The binder covers a helical face of its target, the lysozyme inhibitor LprI-like N-terminal domain-containing protein from Novosphingobium sp. KN65.2. Acidic, basic and nonpolar side chains all lie on this surface. Every structure and binding effect described here comes from computation, not measurement.

The target sequence, possibly one domain of the protein: MRAKNLGILGKVNPMAEPMTNYEMKVAQGEQLAVAETQLQSVLTDLESELSSLEIEALRQVQSQWRAYRDGLRNFAMRRYDGGTNASLAGIAAALQETRRRTNELLQEISDRTIERRP

The starting design, a 69-residue minibinder: DLDRALREILERLADAGPRPIARSVRRLRREGVPVSAAADAVRFMVADQPGVSPELERAVQRLAEEARR

The two are predicted to dock like this:
Amino acid sequence: MRAKNLGILGKVNPMAEPMTNYEMKVAQGEQLAVAETQLQSVLTDLESELSSLEIEALRQVQSQWRAYRDGLRNFAMRRYDGGTNASLAGIAAALQETRRRTNELLQEISDRTIERRP
Amino acid sequence: DLDRALREILERLADAGPRPIARSVRRLRREGVPVSAAADAVRFMVADQPGVSPELERAVQRLAEEARR
């Protein structure tokens, strides 16, 4: 069963002061730190299945991927006239891509497990 | 070494940085987030942020970029 009534469960006090873009930026930055930690864990798991040469190749891919993620952040910022809206959009893009990459690597681990089936 | 430099800059932010960032850094440390992951996230938090000195912003960017190599 999906969580269809998130509105009820996530209802906020309408009289509460809304988060500023600065506070949202920091909150999304925290989510990015958690996502990066998960990514590092998945990379460690994948590397445990790789040869030294494969590990070196993967690390080169990750270096290029980090530049790509920074580029996605910068591109997302361009949709706005600068300021806190641009910064928030950039962090959101970086966060989304970090999660996407983690799932991609989890799929790689899964594919390798399937290929090893007797 | 790089891990020590990262820990030091994060500690400076936790002690003397703007309140929302300082609180965030303390929470990340409490939750056991690796310093490299925290620095990566904090780099985005401080980028172009009013209330963060340009000197501190540059220090975080340099160290986080170094950690990504």

Edits always refer to binder residues. Each variant is made from the best design so far and compared with it.

Should R27L+A37V go into an affinity-maturation round? No; it is predicted to undermine binding severely. In the starting design, R27 on helix 2 grazes the target's E30, and A37 on helix 3 rests against the target's E36. The variant has no reliable bound pose. Leucine removes a positive charge near an acid, and branched valine may crowd a close helix contact, but either edit could be responsible.

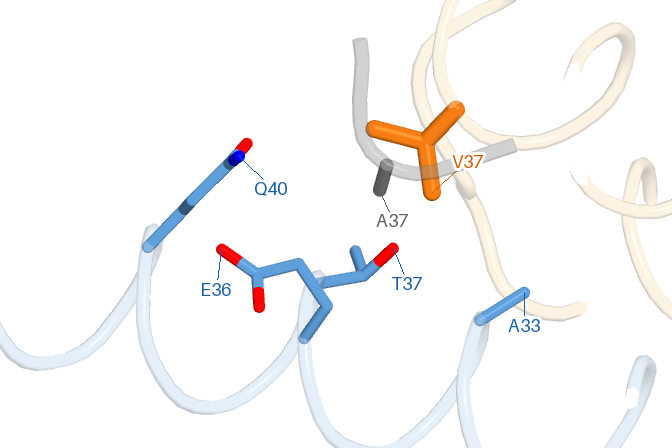
A37V is shown near target A33, E36, T37 and Q40, with the old side chain gray, the new one orange and target residues blue. The close-ups each come from a single predicted structure, whose polar contacts are dashed; the text counts only contacts that most of the models share.

Should I expect R4E+A5E to boost binding? Yes, a boost is predicted, and both edits are carried forward. These helix 1 positions make no lasting contact with the target before or after. Elsewhere, the binder's F44 gains packing on target R69 and the binder's L28 shifts from target A33 toward E30, while binder A41 loses target L32 and binder A47 loses a backbone hydrogen bond to target K25. These shifts do not clearly explain the gain. Added negative charge might suit the target's arginines at long range.

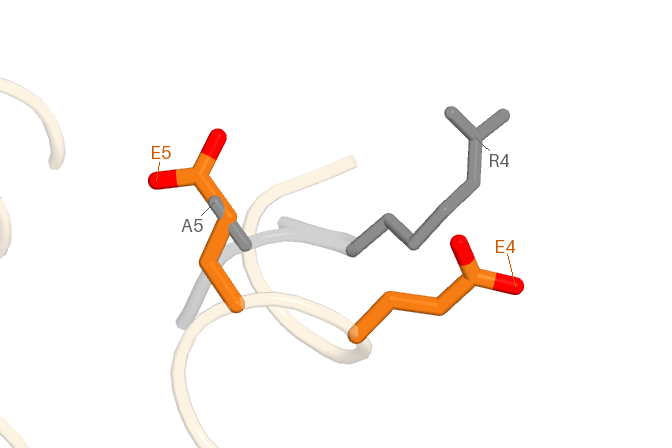
R4E+A5E is shown with the old binder laid onto the new pose and no target residue close enough to draw.

Can D40E be regarded as beneficial for engaging the target? Yes, it is predicted to help, and it joins the best design so far. On helix 3, aspartate forms a salt bridge with the target's R69 while sitting near the like-charged E36. Glutamate keeps both relationships, packs against those residues and also pairs with target R66. Its extra methylene probably gives it better reach. The binder's A37 also gains packing on target T37, and its D48 gains a salt bridge with target R73.

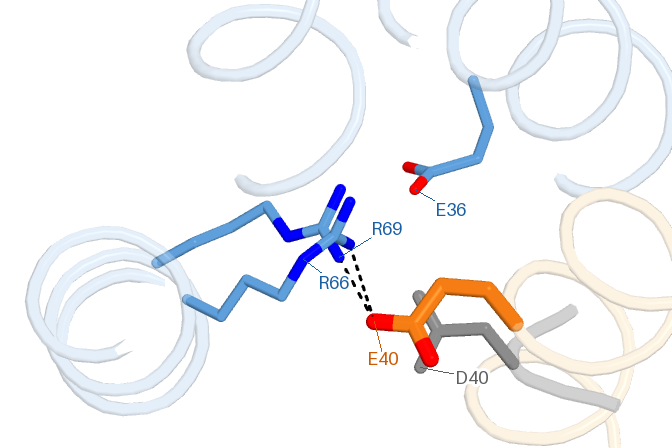
D40E is shown with target E36, R66 and R69.

How does S24N+L28M affect affinity? Computed affinity falls sharply. Both residues lie on helix 2, where S24 hydrogen-bonds to the target's E30 and L28 packs against target E30 and A33. No trustworthy complex emerges after the edits. Although both seem mild, asparagine moves the hydrogen-bond donor outward and methionine is more flexible than leucine, so either might spoil a close fit.

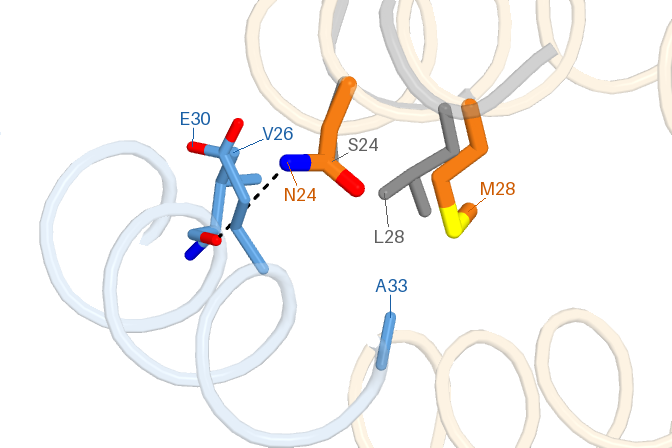
S24N+L28M is shown with target V26, E30 and A33.

Would you expect L28Y+A47K to loosen the binder's hold? Yes, the modelled hold is far looser. L28 ordinarily lies against target E30 and A33, while the backbone of A47, in the loop after helix 3, hydrogen-bonds to target K25, R73 and S87. The variant finds no convincing placement. Tyrosine may be too bulky, or lysine may be repelled by the basic residues facing the loop.

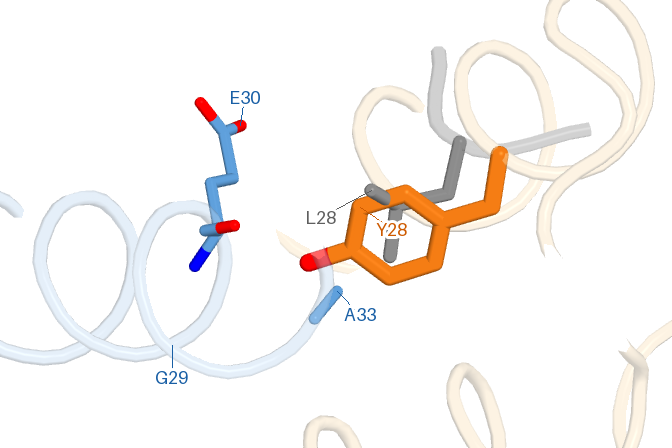
L28Y is shown with target G29, E30 and A33.

Does L28R+Q49V belong in an affinity-maturation round? No; it is expected to weaken binding greatly. Besides replacing the leucine on helix 2, it removes a loop glutamine that packs on the target's Y22 and hydrogen-bonds to its K25. Valine's side chain cannot make that bond. Arginine could in principle pair with target E30, but there is no dependable pose to show this or to apportion the loss.

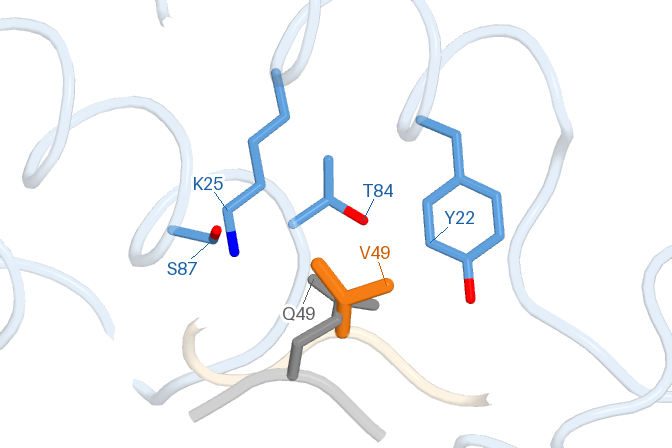
Q49V is shown with target Y22, K25, T84 and S87.

Should I expect A47E to strengthen binding? No, expect a steep decline in predicted binding. Glutamate keeps the backbone hydrogen bond to target K25 and forms a salt bridge with target R73, but the backbone bonds to R73 and S87 disappear. The binder's D48 loses its own bridge to R73, and packing slips at binder A37 and F44. The new acid may simply compete with its neighbor for the arginine, so an added salt bridge need not be a net gain.

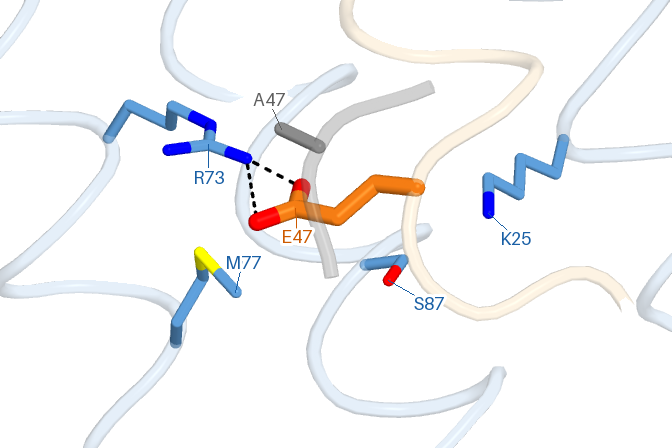
A47E is shown with target K25, R73, M77 and S87.

Can R23V+M45E be considered helpful? No, it is computed to be highly detrimental. R23 on helix 2 has no persistent target contact, whereas M45 on helix 3 lies across target V26, G29 and E30, with its backbone bonded to K25. The variant cannot be placed with confidence. An acid pressed against this partly nonpolar patch, beside another acid, is the likelier cause, although valine could also destabilize helix 2.

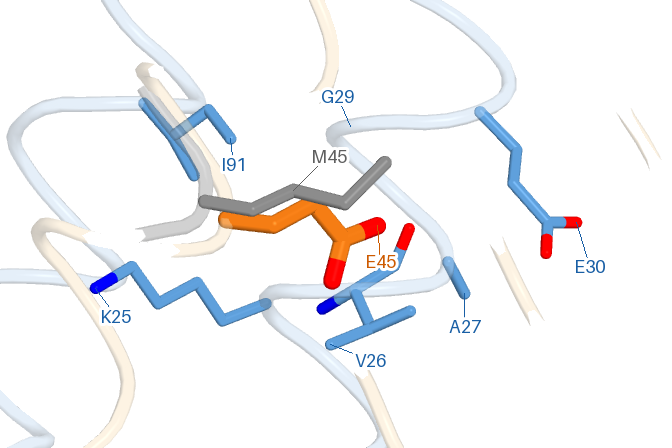
M45E, laid onto the earlier design's pose, is shown with target K25, V26, G29, E30 and I91.

What does E40D+D48I do to affinity? Predicted affinity drops a long way. The binder's E40 pairs with target R66 and R69, and its loop residue D48 pairs with target R73 while touching M77. With one acid shortened and the other removed, no credible pose remains. Isoleucine might suit the target's methionine but cannot balance an arginine's charge, so weaker charge pairing is a plausible explanation.

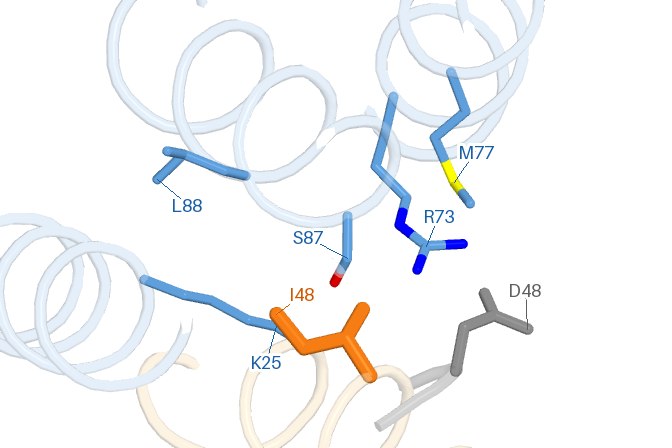
D48I, laid onto the earlier design's pose, is shown with target K25, R73, M77, S87 and L88.

Would you expect P20M+A37Y to loosen the grip on the target? Yes, it is predicted to loosen considerably. On helix 2, P20 packs on target Y22; methionine adds a backbone hydrogen bond there and reaches target E23 and V26. Tyrosine keeps A37's contacts with target E36 and T37 and hydrogen-bonds to target Q40. However, the binder's S36 loses its bond to Q40, its E40 loses target R66, and its A41 leaves target A33. The larger side chains may win local contacts by unseating helix 3.

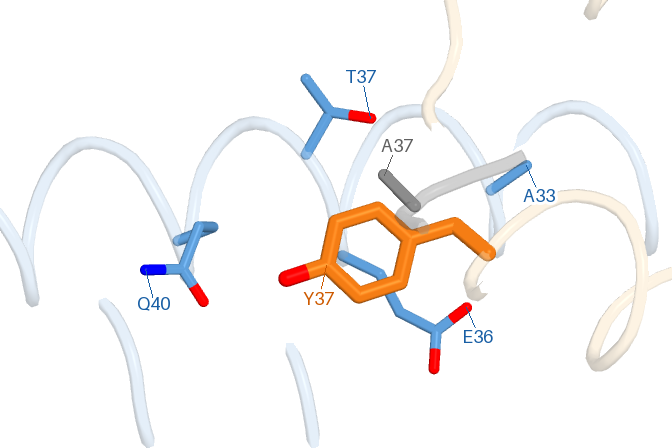
A37Y is shown with target A33, E36, T37 and Q40.

Should P18M+F44W advance to affinity maturation? No; modelled binding suffers badly. Loop position 18 only brushes the target's Y22 with either side chain. F44 on helix 3 nestles among target L32, R69, R73, I91 and A94, and tryptophan loses R69 and I91. The binder's E40 also loses its bridge to target R66. The larger ring probably fits this pocket poorly, though the pair does not isolate its effect.

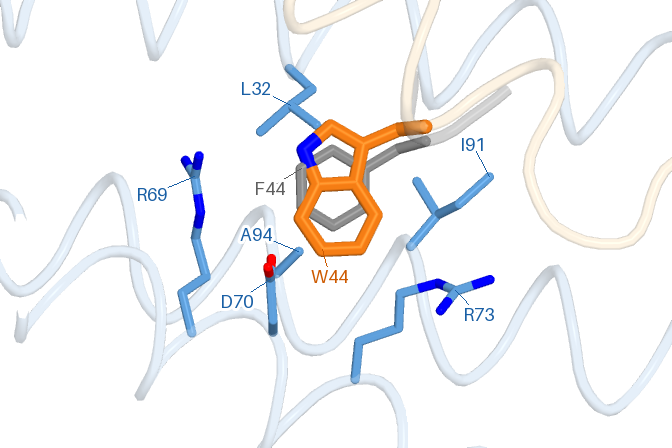
F44W is shown with target L32, R69, D70, R73, I91 and A94.

Is V33K+P34K likely to boost binding? No, a decline is predicted. In the loop before helix 3, lysine 33 packs on target V34 and T37, where valine makes only glancing contact. Lysine 34, however, gives up proline's packing on T37, and the binder's A37 loses that threonine too. Neither new charge finds a salt bridge, and removing proline may relax a loop that positions the helix.

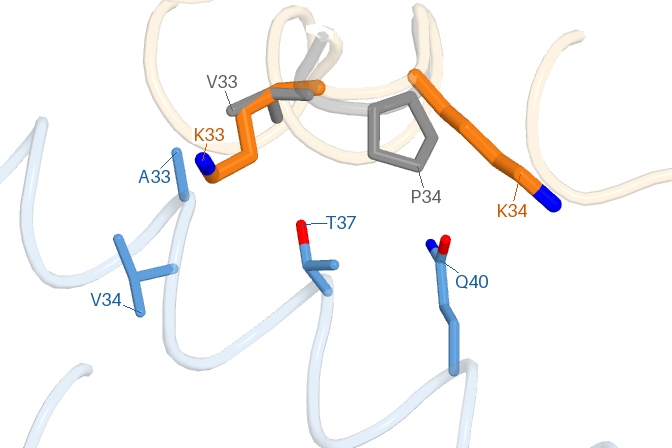
V33K+P34K is shown with target A33, V34, T37 and Q40.

Can R27H+A37N be regarded as beneficial? No, it is predicted to do substantial harm. In the best design so far, R27 forms a salt bridge with target E30; histidine, shorter and usually neutral, merely packs there. Asparagine 37 hydrogen-bonds to target T37, but binder P34 loses that residue and binder S36 loses target Q40. A new bridge from binder R68 to target E36 evidently does not compensate. Every enlargement of A37 has accompanied a large predicted loss, suggesting limited room, though always alongside another edit.

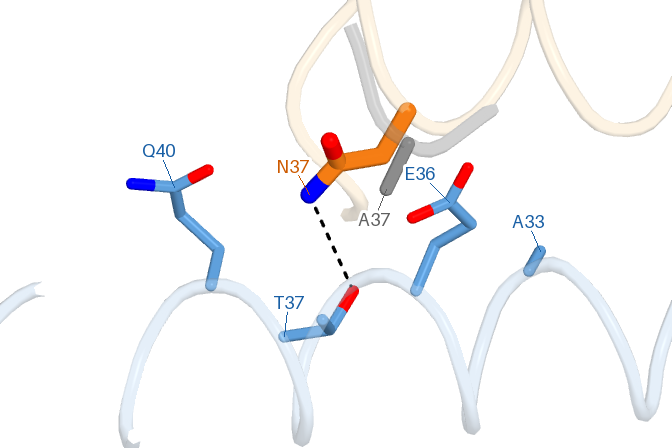
A37N is shown with target A33, E36, T37 and Q40.

How does P18V affect affinity? It has no discernible effect on computed affinity and is not kept. Valine, like proline, only skims the target's Y22. The binder's F44 loses contact with target I91 without evident cost. This loop position at the rim apparently does not depend on proline's rigidity.

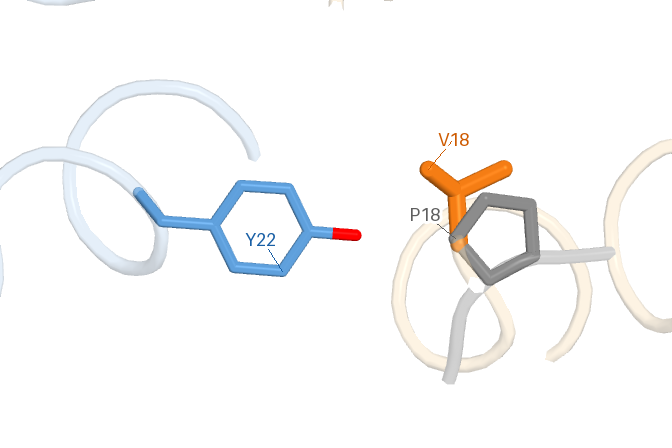
P18V is shown with target Y22.

Would you expect M45A to loosen the binder's hold? Yes, the predicted hold is much weaker. Methionine covers target V26, G29 and E30 and makes a backbone hydrogen bond to K25, whereas alanine makes only faint contact with target K25, V26 and I91. Since target G29 has no side chain, a long nonpolar group probably fills the hollow above it. This lone edit shows the cost of trimming M45.

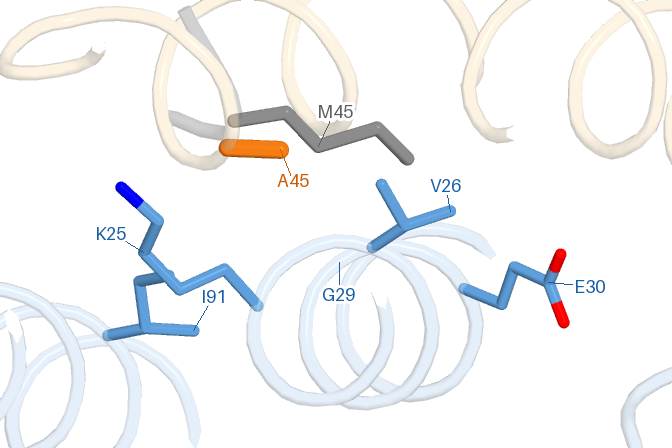
M45A is shown with target K25, V26, G29, E30 and I91.

Is L28K+R43A worth taking into affinity maturation? No; it is expected to undermine binding heavily, and no reliable pose is found. Lysine replaces the leucine lying on target E30 and A33. On helix 3, alanine removes R43's salt bridge with target D70, along with its unfavorable proximity to target R69. Every variant replacing L28 has lost its pose, which suggests leucine fits well, although each carries a second edit.

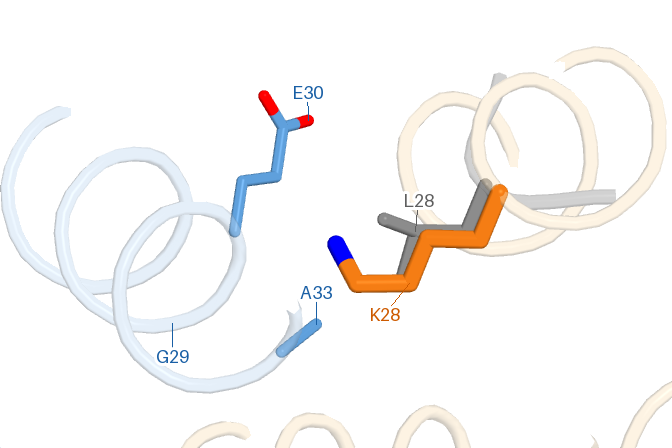
L28K, laid onto the earlier design's pose, is shown with target G29, E30 and A33.

Should I expect P18E+A47L to boost binding? Yes, a gain is predicted, and both edits are carried forward. Where proline scarcely reaches target Y22, glutamate packs against it and makes a hydrogen bond. Leucine 47 keeps the backbone bond to target K25 and trades those to R73 and S87 for packing on R73. Unlike glutamate at position 47, it can lie along the arginine without competing with binder D48 for its charge. Either edit, or both, could supply the gain.

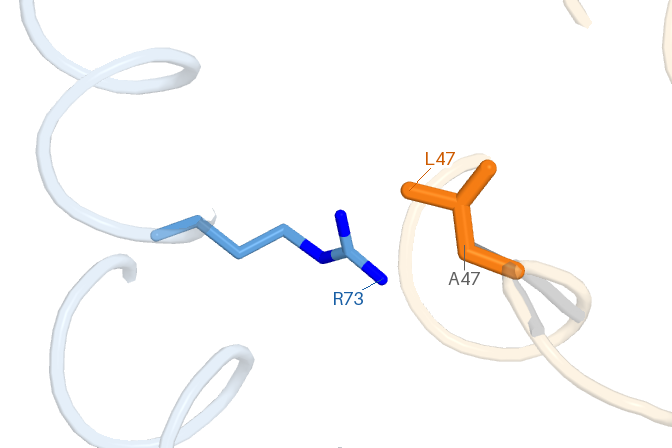
A47L is shown with target R73.

Can F44W+Q49T be regarded as an aid to engaging the target? No, it is modelled as strongly detrimental. Tryptophan again loses target R69, this time keeping I91. Threonine preserves Q49's hydrogen bond to target K25 but not its packing on Y22. The binder's E40 loses packing on target R69 and approaches the like-charged D70, while binder D48 loses its bridge to target R73. The shared edit in two poor variants points toward tryptophan disturbing the pocket, without proving it.

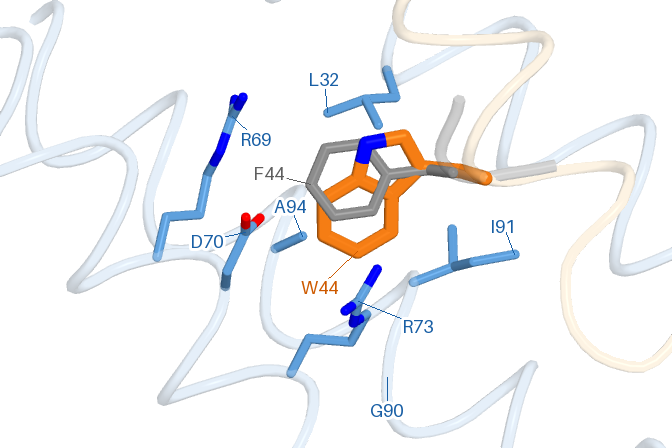
F44W is shown with target L32, R69, D70, R73, I91 and A94.

What effect does E40D have on affinity? Predicted affinity decreases. Aspartate still pairs with target R69 but loses glutamate's packing on E36 and R69. The contacts from binder A37 to target T37 and binder D48 to target R73, both gained with D40E, disappear. The reversal supports the inference that length matters here as well as charge.

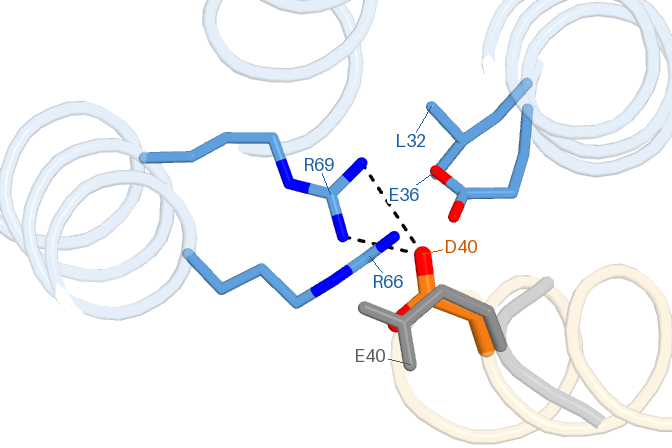
E40D is shown with target L32, E36, R66 and R69.

The best design overall carries R4E+A5E+P18E+D40E+A47L. It has a confidently modelled interface and is predicted to bind far better than the start.

Its sequence: DLDEELREILERLADAGERPIARSVRRLRREGVPVSAAAEAVRFMVLDQPGVSPELERAVQRLAEEARR

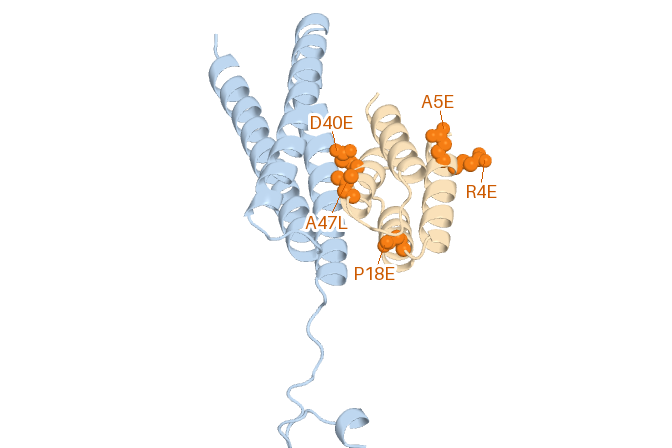
The whole final complex is shown with the target pale blue, the binder pale orange and side chains that differ from the start as orange spheres.

The predictions favor a nonpolar core on binder helix 3, with phenylalanine at 44 in the pocket around target L32, I91 and A94, and a long methionine at 45 over target G29. Beside that core, they favor glutamate over aspartate at binder position 40, facing target R69. The support is clearest at 40 and 45, where edits were made alone.

Paired edits suggest keeping binder A37 small, P34 against target T37, and S24, R27 and L28 around target E30. They also favor retaining the charge pairs from binder R43 to target D70 and binder D48 to target R73, with binder Q49 reaching target Y22 and K25. Glutamate at binder position 18 together with leucine at 47 is favored, as is the acidic pair at 4 and 5, away from the interface. The changes to avoid, by these predictions, are shortening 40 or 45, placing a charge at 47, and probably adding bulk at 37 or 44, where new contacts or a bigger ring tend to come at the expense of neighboring contacts.